What stands out at this site is a glutamate in a loop of the target, an exposed negative charge with small and greasy residues on either side. The target is dihydroorotate dehydrogenase, possibly only one domain of it, and the binder is an 88-residue helical minibinder. Everything here, structures and outcomes alike, was computed by models, and none of it was measured in an experiment.

Target sequence: MLIYKILRSDEWAALQAAGETLGAPVDLADGYIHFSTAETVAATAAKYFTDETGLWLLAVDVDACGAALKWEPARDTLFPHLYRSLSLAEVVWAKPLPLGDDGHIFPEL

Starting binder: MARLSPAERAFFDYFGRIFARLLARKGSDVDPDAEYRRVLRAGSPEEALELIEELKERYFGDDPAARRTLELLRALFRRNMEERRRYQ

That glutamate is the target's E20. In the starting design, helix 1 of the binder surrounded it: R17 and R21 formed salt bridges with it, R21 also hydrogen-bonded to the backbone of the target's A18, Y14 hydrogen-bonded to the backbone of E20, and I18 sat against A18 and E20. Further along the same helix, A7 and F11 met the target's L28. Helix 4 supplied the rest: T69 and L73 near A17 and A18, R79 in salt bridges with D10 and E11, and N80 and E83 against P25. Each trial below changed one or two binder residues and was compared with the incumbent, the best design up to that point.

Trial 1 was L to I at position 76, on helix 4. The replacement was predicted to impair binding, and the incumbent stayed. Both side chains only grazed the target's D10, E11 and A14. The model even showed new contacts nearby, from the binder's L72 to A13 and A14 and from N80 to L28, so the contacts don't explain the loss.

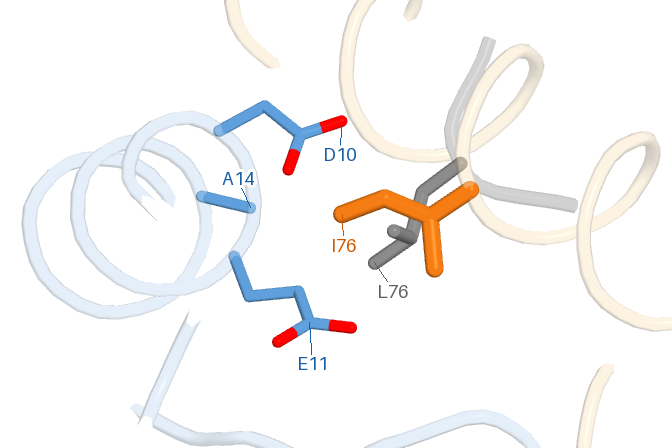
Position 76 with the old leucine in gray, the new isoleucine in orange and the target's D10, E11 and A14 in blue. Each close-up shows one of several predicted models, with close polar atoms joined by dashes; a bond that most other predictions lack is treated as absent in the text.

Trial 2 paired R to K at position 21 with E to P at position 83. Together they were predicted to impair binding severely, so the incumbent was kept. K21 held the salt bridge with the target's E20 but lost the hydrogen bond to the backbone of A18. P83 had no lasting contact where E83 had touched P25, and the binder's A7 lost L28. Proline fits poorly inside a helix, which may have contributed, but the trial can't separate the two replacements.

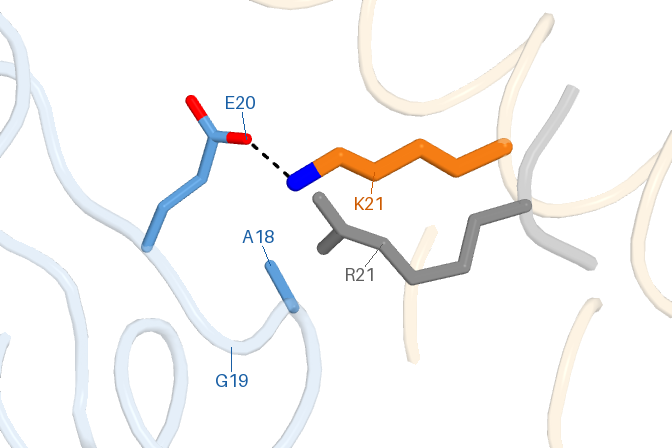
R21K on the binder, drawn with the target's A18, G19 and E20.

Trial 3 combined F to M at position 11 with R to Q at position 21. This pair, too, was predicted to impair binding by a wide margin, leaving the incumbent in place. F11 had rested on the target's L28, while R21 had bridged to E20 and hydrogen-bonded to the backbone of A18. The model gave no reliable placement for the variant, so its new contacts can't be read. Glutamine has no charge to offer E20, a likely part of the problem.

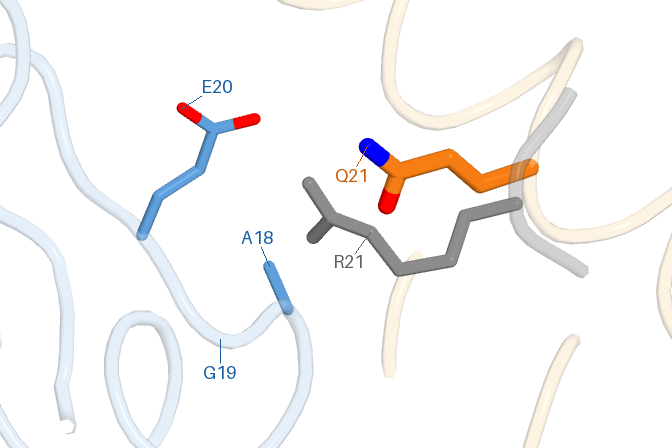
R21Q on the binder, drawn with the target's A18, G19 and E20.

Trial 4 was N to L at position 80, on helix 4. It was predicted to improve binding and became the new incumbent. N80 had touched only the target's P25; L80 reached both P25 and L28. Binder residues L72 and R79 also gained contacts, with A13 and A14 and with P25 respectively, though A7 let go of L28. The likely reason is that a greasy side chain suits this nonpolar patch better than a polar amide.

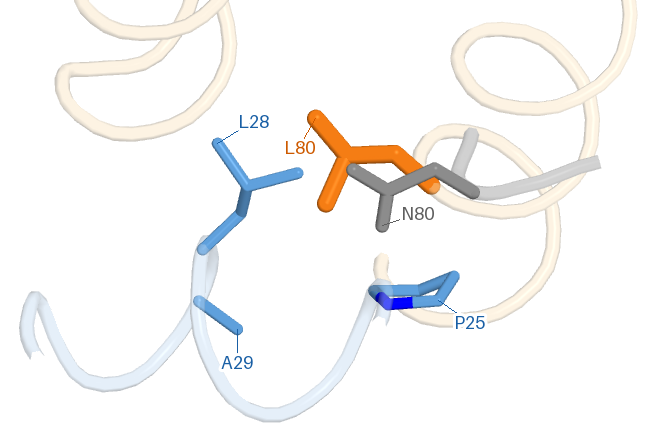
N80L on the binder, drawn with the target's P25, L28 and A29.

Trial 5 replaced two leucines on helix 4: L to Y at position 72 and L to R at position 76. The pair was predicted to impair binding drastically, and the incumbent stood. L72 had been lying against the target's A13 and A14, and L76 against E11 and A14. No trustworthy arrangement came out for the variant. Two much bulkier side chains, one of them charged, were probably hard to fit beside those small alanines, but which did more harm is unknown.

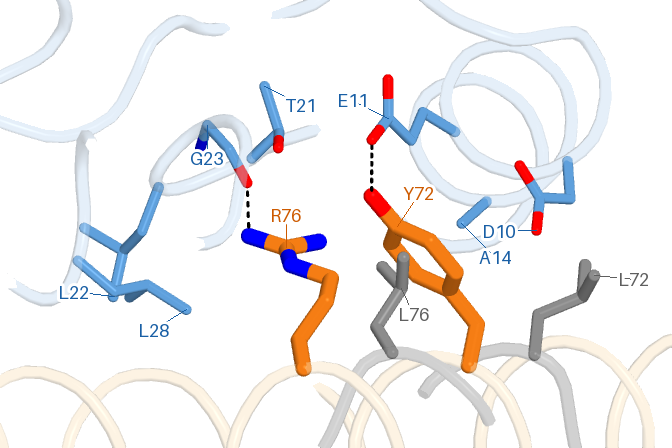
L72Y and L76R on the binder, drawn with the target's D10, E11, A14, T21, L22, G23 and L28.

Trial 6 was A to P at position 2, in the loop ahead of helix 1. It was predicted to leave binding essentially unchanged, and the incumbent was retained. Neither residue had a stable contact with the target, which fits the flat result.

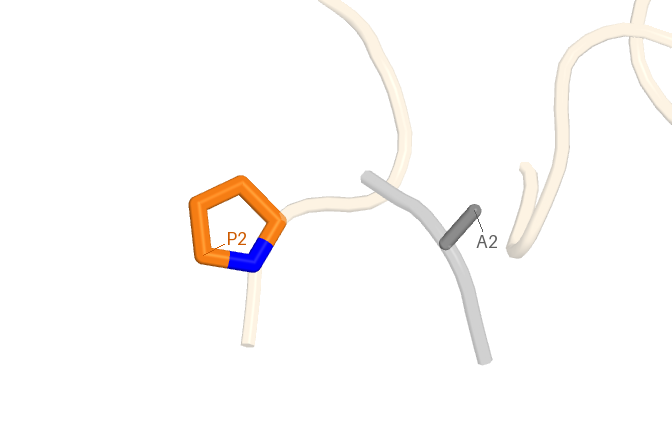
A2P on the binder, with the old binder laid onto the new pose and no target residue close enough to draw.

Trial 7 joined A to G at position 7 with R to V at position 21. The combination was predicted to impair binding heavily, so the incumbent was not replaced. A7 had merely brushed the target's L28 and A29, whereas R21 held both the E20 salt bridge and the hydrogen bond to the backbone of A18. The variant's pose was not dependable. Valine can form neither of those polar contacts, a probable cause, though the glycine may have added to it.

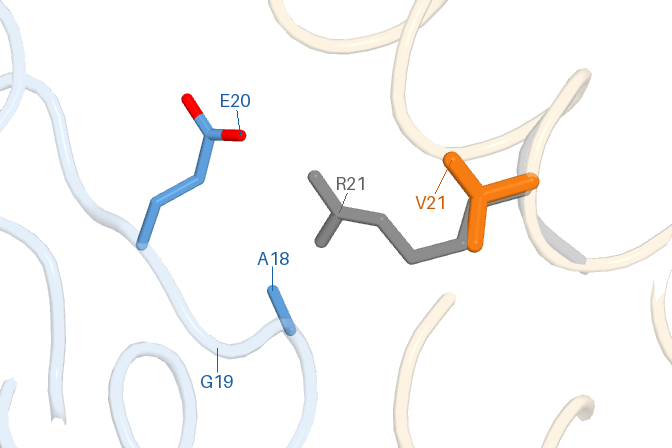
R21V on the binder, with the variant laid onto the earlier design's pose and the target's A18, G19 and E20 drawn.

Trial 8 was R to Y at position 17, on helix 1. This single replacement was predicted to impair binding profoundly, and the incumbent remained. R17's one listed contact was its salt bridge with the target's E20. The variant had no pose worth trusting, but tyrosine carries no positive charge to pair with that glutamate, which probably accounts for much of the damage.

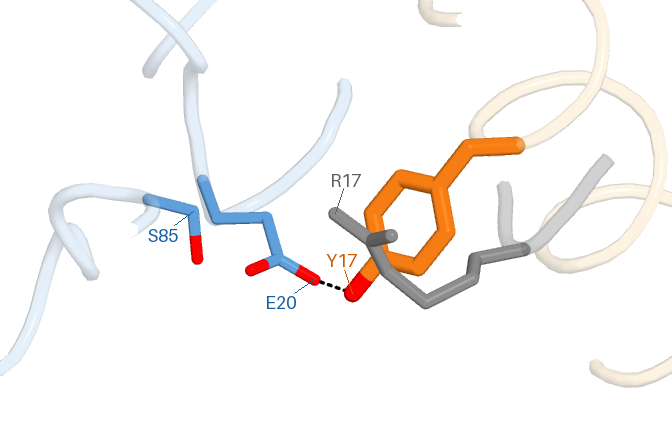
R17Y on the binder, drawn with the target's E20 and S85.

Trial 9 was E to D at position 83, near the end of helix 4. Binding was predicted to hold about level, and the incumbent was kept. E83 had leaned on the target's P25, and the shorter D83 only skimmed it. That contact seems to matter little, since thinning it cost nothing noticeable.

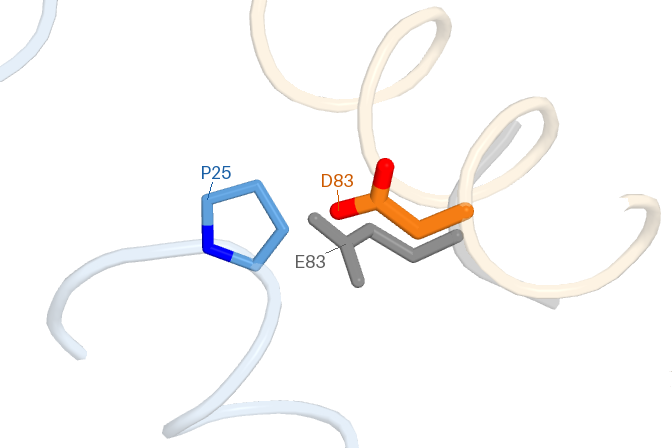
E83D on the binder, drawn with the target's P25.

Trial 10 put A to M at position 10 together with Y to L at position 14, both on helix 1. The pair was predicted to impair binding, so the incumbent held. M10 gained contact with the target's L22 and G31, where A10 had barely met L22. L14 still covered E20, T21 and L22 but gave up tyrosine's hydrogen bond to the backbone of E20, and the binder's I18 lost E20. Leucine has no polar group to restore that bond, perhaps the main cost.

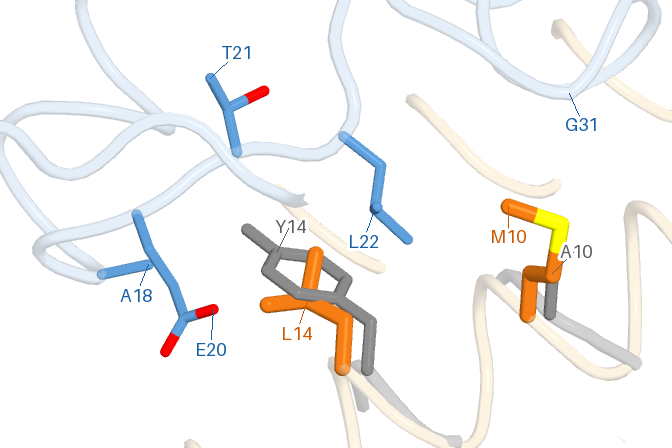
A10M and Y14L on the binder, drawn with the target's A18, E20, T21, L22 and G31.

Trial 11 paired A to R at position 10 with R to K at position 79. Together they were predicted to improve binding, and the variant became the incumbent. R10 hydrogen-bonded to the backbone of the target's L28 and A29 and touched G31. K79 kept the salt bridges with D10 and E11 and the contact with P25, while the old R79 had sat close to the target's like-charged R8. The new hydrogen bonds are a plausible source of the gain, but the two replacements were never tested apart.

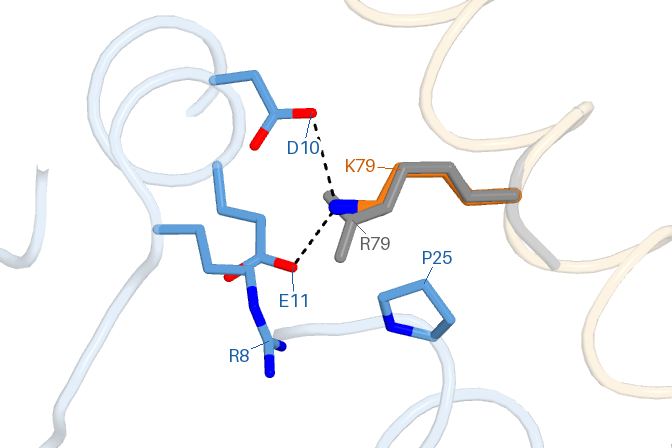
R79K on the binder, drawn with the target's R8, D10, E11 and P25.

Trial 12 was R to M at position 74, on helix 4. It was predicted to make no real difference to binding, and the incumbent stayed. Neither side chain had a firm contact with the target. Small gains elsewhere, L73 on A18 and L76 on E11, brought no predicted benefit.

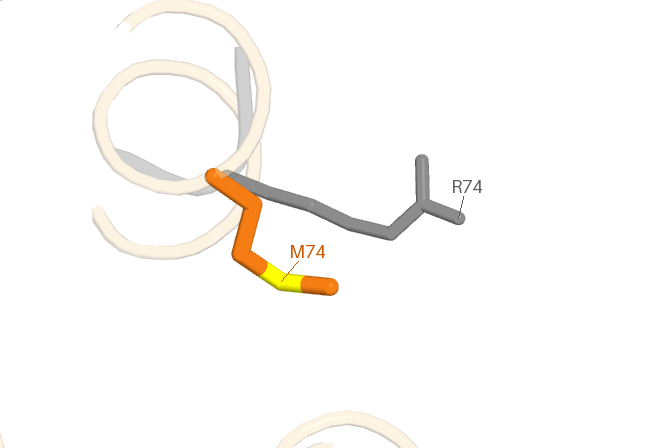
R74M on the binder, with no target residue close enough to draw.

Trial 13 combined R to S at position 68 with L to P at position 72. The two were predicted to impair binding very strongly, leaving the incumbent unchanged. Position 68 was marginal before and after, grazing the target's A13 and then A17. P72 kept A14 but lost A13, and the binder's K79 lost its salt bridge with E11. A proline within helix 4 may well have disturbed the helix, though the serine can't be excluded.

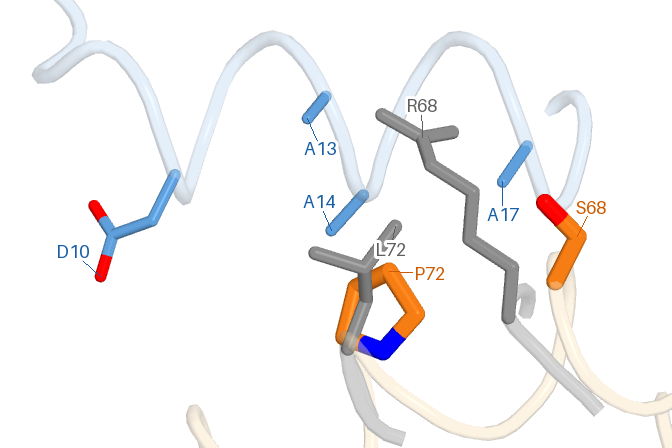
R68S and L72P on the binder, drawn with the target's D10, A13, A14 and A17.

Trial 14 was I to N at position 18, on helix 1. Alone, it was predicted to impair binding greatly, so the incumbent carried on. I18 had sat firmly against the target's A18 and E20; N18 scarcely met either. Asparagine is smaller and polar, and so probably a poor substitute for isoleucine's greasy bulk.

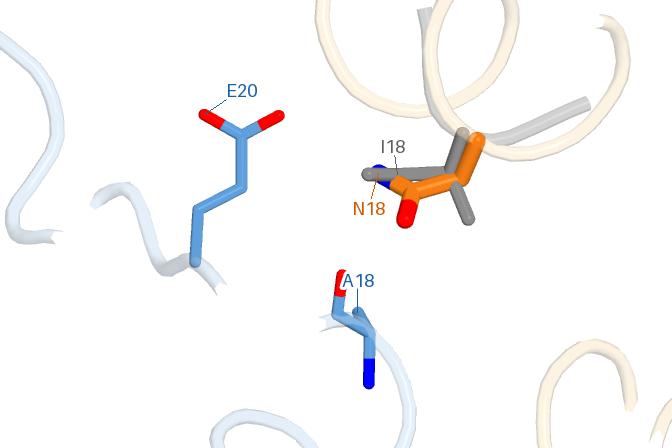
I18N on the binder, drawn with the target's A18 and E20.

Trial 15 was R to P at position 3, in the loop before helix 1. Predicted binding came out about the same, and the incumbent was retained. Neither residue had a lasting contact with the target, in keeping with that result.

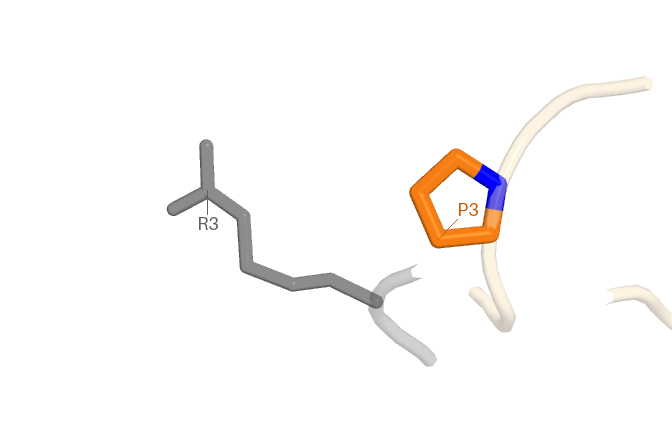
R3P on the binder, with no target residue close enough to draw.

Trial 16 joined E to K at position 46, on helix 3, with L to I at position 76. Binding was predicted to stay roughly where it was, and the incumbent was not replaced. Position 46 did not touch the target in either form. I76 met the target's E11 a little more fully than L76 had, with no visible benefit.

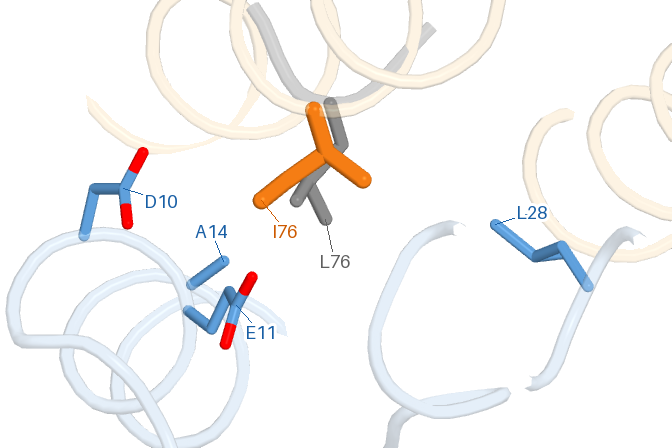
L76I on the binder, drawn with the target's D10, E11, A14 and L28.

The overall best was therefore the variant from trial 11, which carries N80L, A10R and R79K. It is predicted to bind far better than the starting design, and the model is confident of its interface.

Final binder: MARLSPAERRFFDYFGRIFARLLARKGSDVDPDAEYRRVLRAGSPEEALELIEELKERYFGDDPAARRTLELLRALFRKLMEERRRYQ

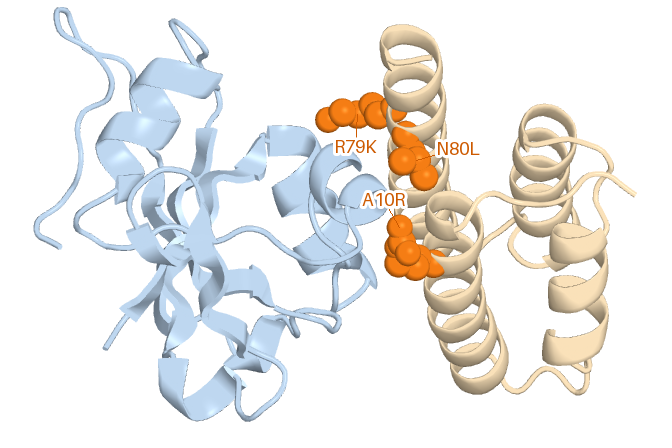
The whole final complex, with the target in pale blue, the binder in pale orange and the side chains that differ from the start as orange spheres.

What this target wants, on these predictions, is positive charge around E20, with greasy side chains beside it. Position 17 favors arginine over tyrosine, the only alternative tried. Position 21 also favors arginine: lysine, glutamine and valine all did far worse there, though each came with a second replacement. Position 18 needs a greasy side chain, not asparagine. Tyrosine at position 14 looks worth keeping for its hydrogen bond to the backbone of E20, with some doubt because leucine was tried only alongside M10.

On helix 4, leucine at position 80 suits P25 and L28, and leucine at position 72 suits A13 and A14; tyrosine and proline failed at 72, but always in company. A positive charge at position 79 answers D10 and E11, and arginine at position 10 can reach the backbone of L28 and A29, though its share of the gain is unproven. Position 76 offers little: isoleucine was worse once and neutral later, in a different incumbent and beside K46. Position 83 tolerates aspartate.

The things to avoid are losing the charges that face E20, putting polar groups where the binder meets greasy residues, and placing proline within the contact helices, where it appeared only in failing pairs. Replacements at positions 2, 3 and 74, away from the target, changed little, so effort is better spent on the residues that touch it.